Biochemist: A tyrosine sits on a helix of our target, about a turn from a pair of asparagines. The protein is a DUF3168 domain-containing protein from Actinomycetota, and the binder is a nanobody, numbered sequentially rather than by an antibody scheme.

Target: MPRPSVMAEVIAYLKNNMDVRVASEVPASRPAQMVTVERTGGTGSALLDEPRVDVDTWANSDAEALSLSDEVTELMYRLPDASDTVSEVTRTSQYRSDVDGSHRWTATFNITRNV

Starting nanobody: QVQLVESGGGLVQAGGSLRLSCAASGRSFDIYAMGWFRQAPGKEREFVAAITGRKGKTYYADSVKGRFTISRDNAKNTVYLQMNSLKPEDTAVYYCAAPKGFIDVDAEESYGYWGQGTQVTVSS

Here is the predicted structure of the unmutated complex.
């Protein structure tokens, strides 16, 4: 049976709890603050999925991007409370990841899900 | 798990008002999106209104915009649907719903927890 996308679940959860745009891709005209979500790896079986997800935060300053990343982290730790399938979320790294003059921070999460 | 109990339904004359309540159990109510759906006899269940978690953004079906208001009281773990200017076509069983993580706020399949429903009947 097909499993729900972890990216779709994370995007919807963050959209419901943050006042900034959350998406899987950065639009050509980026808003001042934004969050993007990318699955970057993980392991799985028929009964258990352990994806790795990067959550990038974008802003017009480094301090704003980091602050947004900290907000993402707080919300991600509460994701198991809002989900029947996610049982654990662990942040494995958080680092500055500017690209092409844009201020960006990346937080990486390991997520444990029952499928 | 989340349990949802609706109340406030009943019989009302056209033009009247009712307020539905949905009491939710469980921790972290403040981060749950919540929705109301309705099902008239012989019809598919349809989206009525939704409210997001912490930011409280609201969404409405076109058929109820301007007449219905969804709100939440996180201290009481309760979502409300204030229904004004009721019409006979609003007659339905109204269901409160909460998601199981993934959510498209107006899509029934995004919702994994449902109450038993409360009947609203609007007479001419």
């Amino acid at each position: 049976m097909p499993r729900p996308s972890v990216m779709a679940e994370v995007i919807a959860y963050l959209k419901n709890n943050m006042d900034v745009r959350v998406a899987s891709e950065v639009p050509a005209s980026r808003p001042a603050q934004m969050v993007t979500v990318e699955r970057t790896g993980g392991t799985g079986s028929a009964l258990l999925d352990e994806p790795r997800v990067d959550v990038d935060t974008w802003a017009n300053s480094d301090a704003e991007a980091l602050s947004l990343s900290d907000e993402v982290t707080e919300l991600m730790y509460r994701l198991p409370d809002a989900s029947d399938t996610v049982s654990e979320v662990t942040r494995t790294s958080q680092y500055r990841s500017d690209v092409d003059g844009s201020h960006r921070w990346t937080a990486t999460f390991n997520i444990t899900r029952n499928v | 798990q989340v349990q949802l109990v609706e109340s406030g339904g009943g019989l009302v004359q056209a033009g009247g008002s009712l307020r539905l309540s949905c009491a939710a159990s469980g921790r972290s109510f403040d981060i749950y999106a919540m929705g109301w759906f309705r099902q008239a006899p012989g019809k598919e269940r349809e989206f009525v209104a939704a409210i997001t978690g912490r930011k409280g953004k609201t969404y409405y079906a076109d058929s109820v915009k301007g007449r219905f208001t969804i709100s939440r009281d996180n201290a009481k773990n309760t979502v409300y649907l204030q229904m004004n200017s009721l019409k006979p076509e609003d007659t339905a069983v109204y269901y409160c719903a909460a998601p199981k993580g993934f959510i498209d706020v107006d899509a029934e399949e995004s919702y994994g927890y449902w109450g038993q429903g409360t009947q609203v009947t609007v007479s001419s």

Structural biologist: The structures and effects I describe are computed predictions, plausible but unconfirmed by measurement.

Biochemist: Is K100L+F102Y, in the binder's CDR3 loop, a gain or a loss for binding?

Structural biologist: A predicted wash, so the starting design remains the incumbent, our best so far. Neither design settles convincingly on the target, which leaves no contacts to interpret.

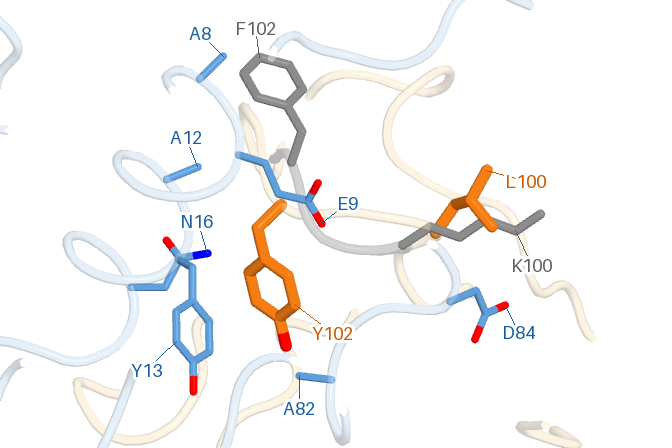
K100L+F102Y near target E9, Y13, N16 and D84, with old side chains gray, new ones orange and target residues blue. Throughout, dashed lines are the polar contacts of just the one model drawn; the description keeps to bonds found in a majority of the models.

Biochemist: Imagine only G53I, in CDR2. How does affinity compare?

Structural biologist: Lower, by prediction. Isoleucine adds bulk and restricts the backbone, but without a reliable placement I can't say whether either matters.

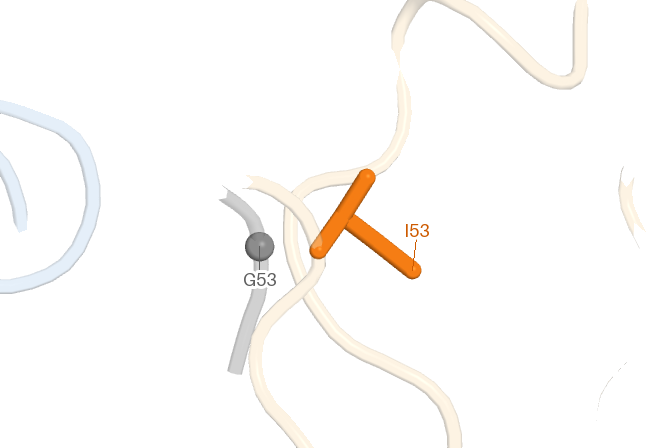
G53I, with the old binder laid onto the new pose and no target residue close enough to draw.

Biochemist: What's the effect of I31H+R54T?

Structural biologist: Negative, as modelled. CDR1 gives up a hydrophobic side chain and CDR2 a positive charge, and the binder's position stays too uncertain to explain why.

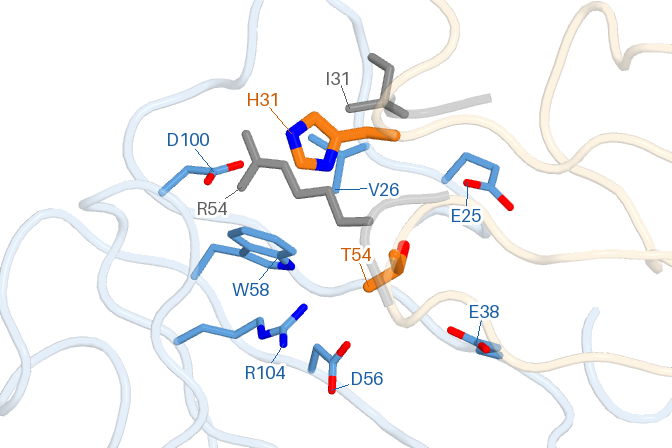
I31H+R54T near target E25, W58 and R104, with the old binder overlaid on the new pose.

Biochemist: Is V105E a gain or a loss?

Structural biologist: A predicted loss. It puts a charge in place of a hydrophobic CDR3 residue, with no dependable interface to account for the result.

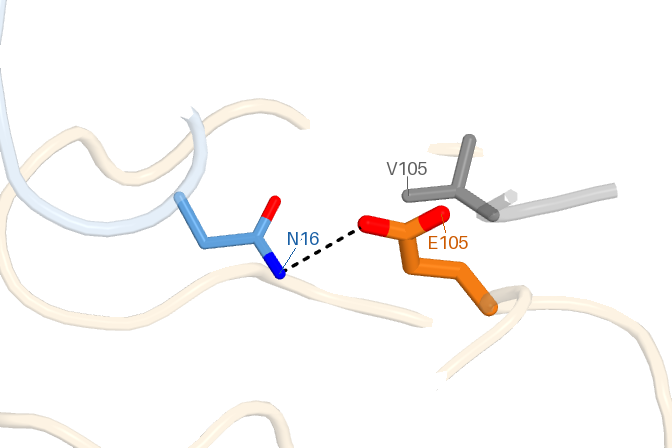
V105E beside target N16.

Biochemist: How does affinity compare with R27Y+Y32F?

Structural biologist: It's expected to be lower. CDR1 loses a charge at one position and a hydroxyl at the other, and the docking remains unresolved.

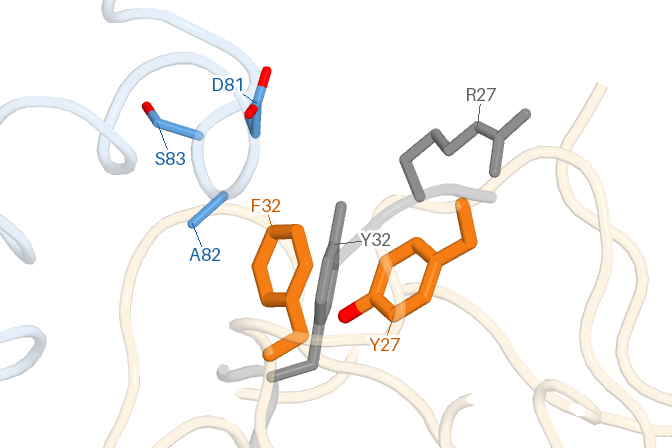
R27Y+Y32F with target D81, A82 and S83.

Biochemist: And the effect of I31F+G101S?

Structural biologist: Negative, in the prediction. An aromatic ring in CDR1 and a less flexible residue in CDR3 still yield no credible pose, so the cause is open.

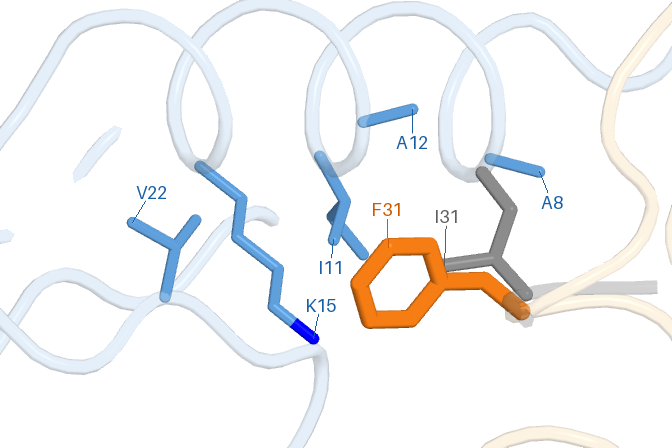
I31F near target A8, I11, A12 and K15, with the old binder laid onto the new pose.

Biochemist: Does D30N count as a gain or a loss?

Structural biologist: A computed loss. This CDR1 substitution keeps the shape and removes the charge, but I can't identify a partner for either side chain.

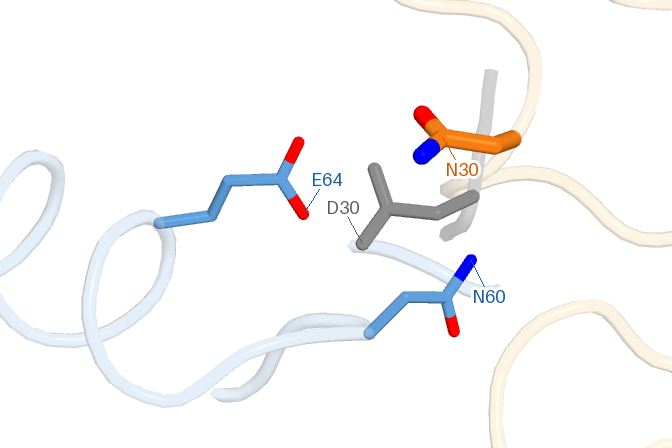
D30N near target N60 and E64, with the old binder superimposed on the new pose.

Biochemist: Suppose the only difference is Y32L. What happens to affinity?

Structural biologist: It's predicted to be far higher, and this variant becomes the incumbent. The binder now has a defined pose, with L32 of CDR1 resting against target A82. Leucine plausibly fits that small nonpolar surface better than a ring does. The earlier phenylalanine result is consistent with that, though it came with a second substitution.

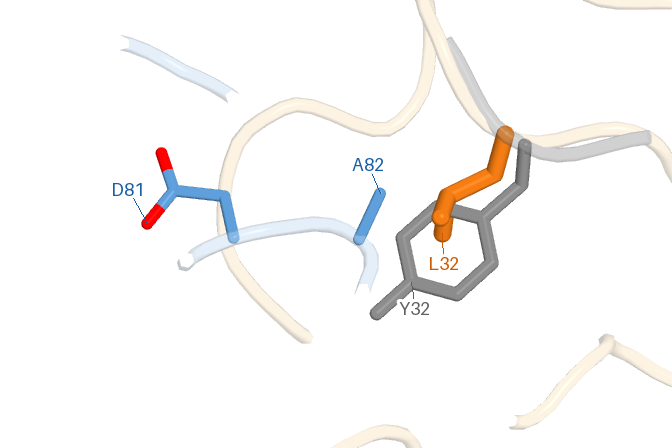
Y32L with target D81 and A82.

Biochemist: With L32 carried forward, what's the effect of K100P?

Structural biologist: Negative, as predicted. Binder K100 lies against target D84 and shares a backbone hydrogen bond with it. Proline touches target S83 and D84 but loses the bond, perhaps because it has no amide hydrogen. Binder G53 also loses its backbone bond to target N16, while binder F102 shifts from target A12 to P4.

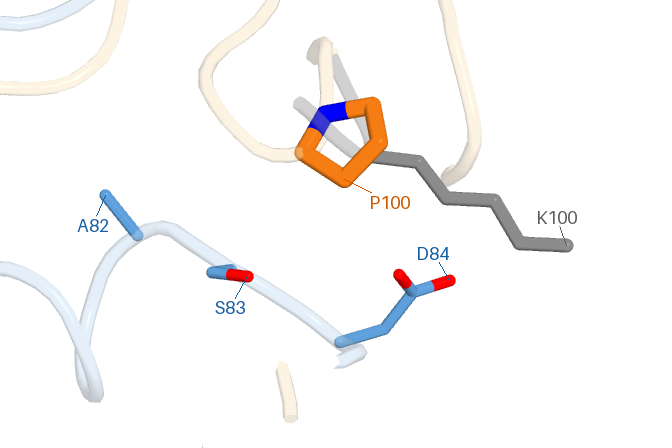
K100P with target A82, S83 and D84.

Biochemist: Is K100P+I103L a gain or a loss?

Structural biologist: A modelled loss. In the incumbent, K100 holds target D84 and I103 touches target P4; neither replacement keeps a stable contact. Hydrogen bonds from binder I31 and G53 to target N17 and N16 also go, suggesting a disturbance across all three loops.

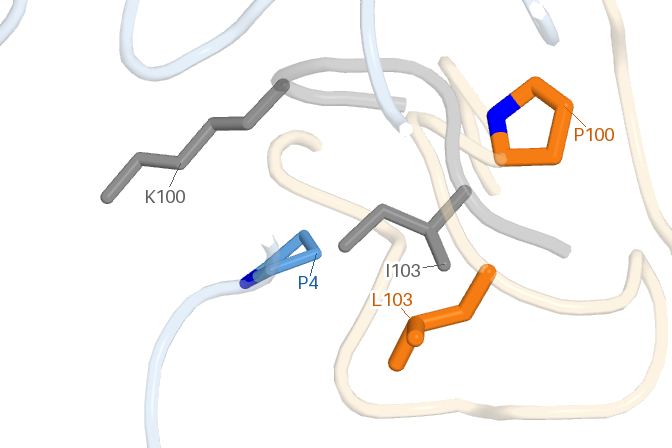
K100P+I103L near target P4, with the old binder laid onto the new pose.

Biochemist: How does affinity compare with G112H alone?

Structural biologist: Lower, by prediction. Neither glycine nor histidine at this CDR3 position consistently reaches the target, so the contacts don't explain it.

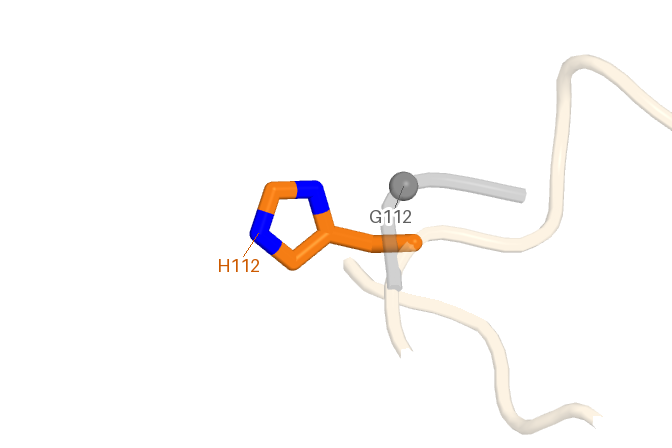
G112H, with no target residue near enough to draw.

Biochemist: What's the effect of P99G+K100P?

Structural biologist: Strongly positive in the prediction, and both join L32 in the incumbent. Binder P99 had no lasting contact, and G99 just grazes target A82. Position 100 gives up target D84, and its proline nestles among target E9, Y13, A82 and S83, with a backbone hydrogen bond to target N16. Binder Y113 gains contact with target S83, although the G53 bond to target N16 and the F102 contact with target A12 are lost.

K100P alone was unfavorable, so the neighbor matters. I infer that a flexible glycine lets CDR3 bring the proline ring against target Y13, where consecutive prolines would be too stiff.

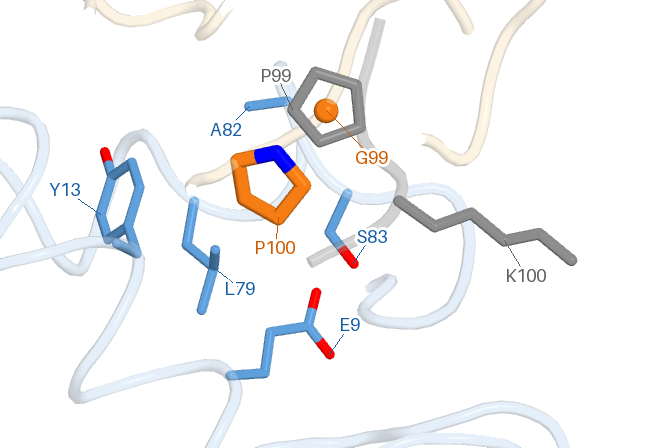
P99G+K100P with target E9, Y13, A82 and S83, and the old binder overlaid on the new pose.

Biochemist: From there, is G99N+G112H a gain or a loss?

Structural biologist: A large predicted loss. Binder H112 hydrogen-bonds to target D84, which glycine only brushed, but N99 grazes target N16 instead of A82. Binder P100 loses contact with target E9, R27 its packing against target D81, and S28 its bond to target R78. The loop may need glycine at 99, though this pair doesn't isolate that.

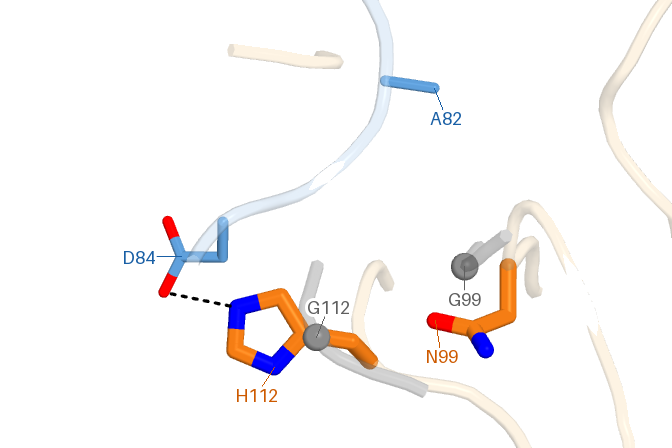
G99N+G112H with target A82 and D84.

Biochemist: Imagine D30S+R54Y. How does affinity compare?

Structural biologist: Far lower, as computed. Binder D30 forms a salt bridge with target R78, which serine hardly reaches. Tyrosine at 54 keeps the packing against target N17 and L75 and replaces a like-charge approach to R78 with a hydrogen bond, but loses the backbone bond to N17. Binder K55 also leaves target M18. Relieving the repulsion apparently can't repay those losses.

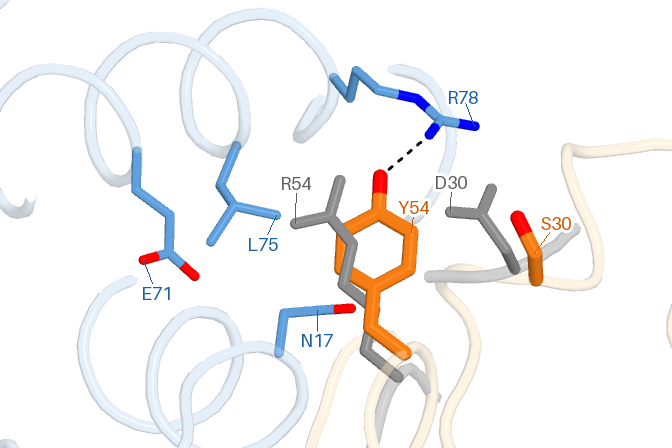
D30S+R54Y with target N17, E71, L75 and R78.

Biochemist: What's the effect of A33Y+K55Y?

Structural biologist: Strongly negative, by prediction. Position 33 in CDR1 only skims target N16 with either side chain. In CDR2, K55 lies against target N16 and M18, whereas tyrosine lies against N17, M18 and D19. Leaving N16 may hurt, or the bulk at 33 may; I can't separate them.

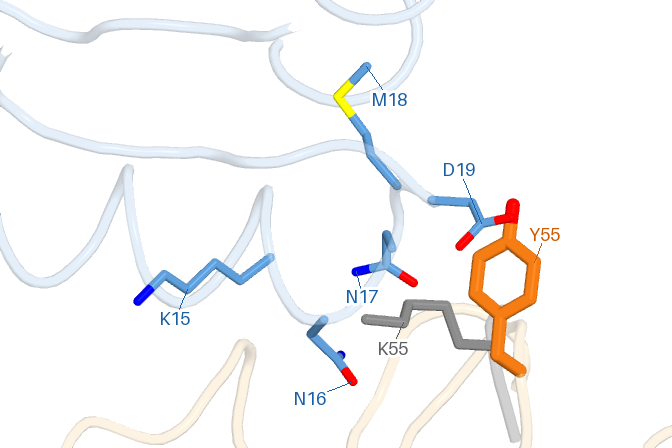
K55Y with target K15, N16, N17, M18 and D19.

Biochemist: Is A33R alone a gain or a loss?

Structural biologist: A large modelled loss. Arginine brushes target N16 just as alanine does, and binder F102 even gains contact with target P4, so the contacts offer little explanation. Taken with the tyrosine variant, it suggests that position 33 has little room.

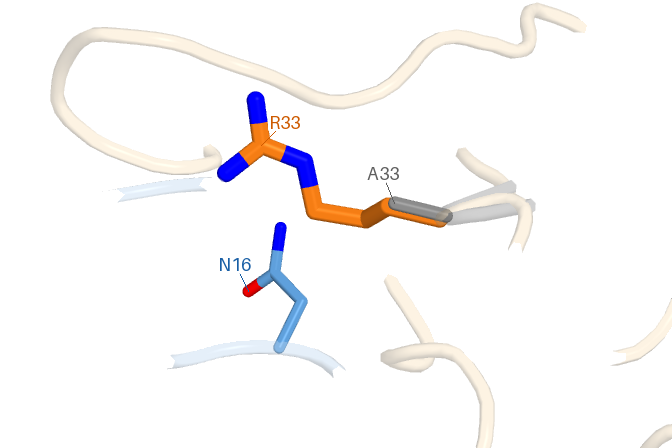
A33R beside target N16.

Biochemist: How does affinity compare with I103L+G112H?

Structural biologist: It's predicted to be higher, and the incumbent takes both. Binder I103 touched target P4, while leucine lies against A12 on the target's helix. Where G112 grazed target D84, histidine packs against S83 and D84 and hydrogen-bonds to both the backbone and side chain of D84. Binder Y113 also gains a bond to that backbone.

Both substitutions appeared in unfavorable variants earlier. The CDR3 arrangement with G99 and P100 probably positions them usefully, but neither can take the credit alone.

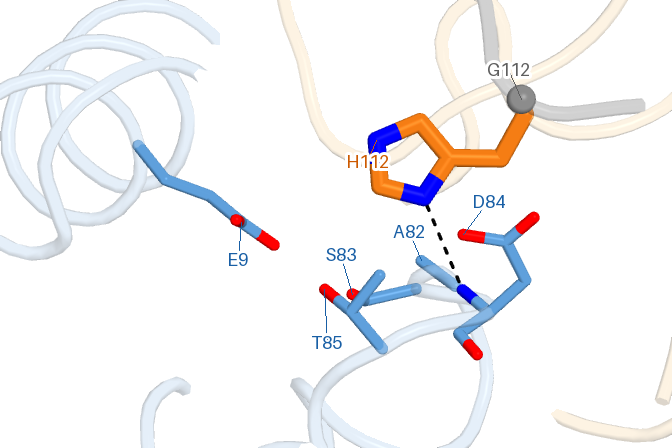
G112H with target S83, D84 and T85.

Biochemist: What's the effect of S28T+F102Y?

Structural biologist: Negative, as modelled. Binder S28 hydrogen-bonds to target R78 and D81; threonine only leans on D81. Binder R27 loses its packing and salt bridge with target D81, and K55 its packing against target N16. Position 102 keeps its backbone bond to target N16 either way, so I suspect threonine's extra methyl, though the pair can't prove it.

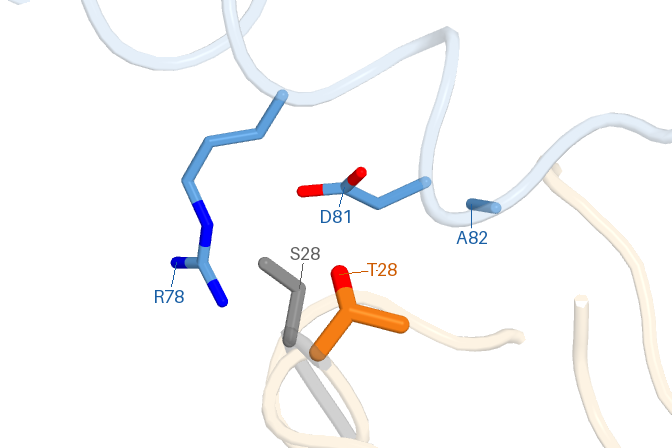
S28T with target R78, D81 and A82.

Biochemist: Is P100L+Y113H a gain or a loss?

Structural biologist: A large predicted loss. Leucine keeps proline's contacts with target Y13, A82 and S83 but trades E9 for L79. Binder Y113 packs against target S83 and D84 and bonds to their backbone, whereas histidine offers only a hydrogen bond to D84.

Elsewhere, binder I31 gains target A82 and G53 regains its bond to target N16, but S28 loses its bonds to target R78 and D81, and K55 its backbone bond to target N16. Changing CDR3 seems to reseat the other loops.

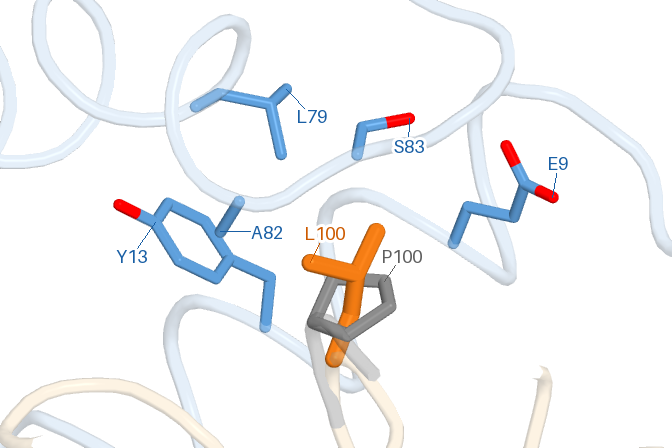
P100L with target E9, Y13, L79, A82 and S83.

Biochemist: Which design comes out best overall?

Structural biologist: The one carrying Y32L+P99G+K100P+I103L+G112H. It's predicted to bind far better than the start, with a confidently modelled interface.

Final nanobody: QVQLVESGGGLVQAGGSLRLSCAASGRSFDILAMGWFRQAPGKEREFVAAITGRKGKTYYADSVKGRFTISRDNAKNTVYLQMNSLKPEDTAVYYCAAGPGFLDVDAEESYHYWGQGTQVTVSS

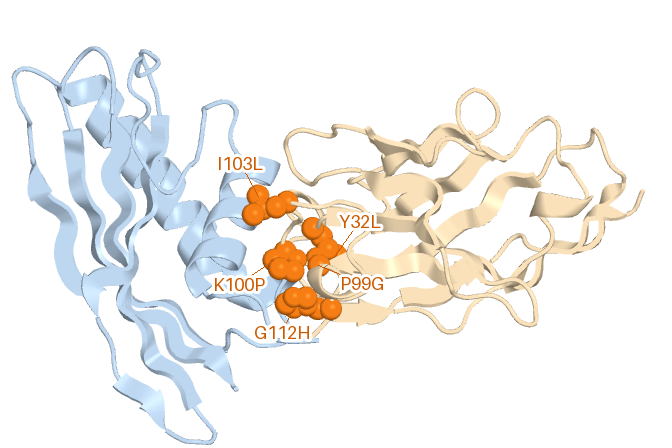
The whole final complex, with the target pale blue, the binder pale orange and side chains that differ from the start as orange spheres.

Biochemist: So what does this target want from a binder?

Structural biologist: The predictions favor compact nonpolar side chains surrounded by polar contacts. That means binder L32 against target A82, I31 and P100 against target Y13, and L103 against target A12, with a flexible glycine at binder position 99.

In CDR1 they favor complementary charges, R27 for target D81 and D30 for target R78, with the small hydroxyl of S28 bonding to both partners. In CDR2, R54 and K55 lie along the target's asparagines and make backbone hydrogen bonds to N17 and N16, while R54 also pairs with target E74. In CDR3, the backbone of F102 holds target N16, and the hydrogen-bonding rings of H112 and Y113 suit the target loop at S83 and D84.

They disfavor an aromatic ring at binder position 32, bulk at 33, consecutive prolines at 99 and 100, and variants that give up the polar contacts to target R78 and D81. They also favor judging a substitution together with its neighbors, since one that is unfavorable alone can belong to a better design once its loop is rearranged.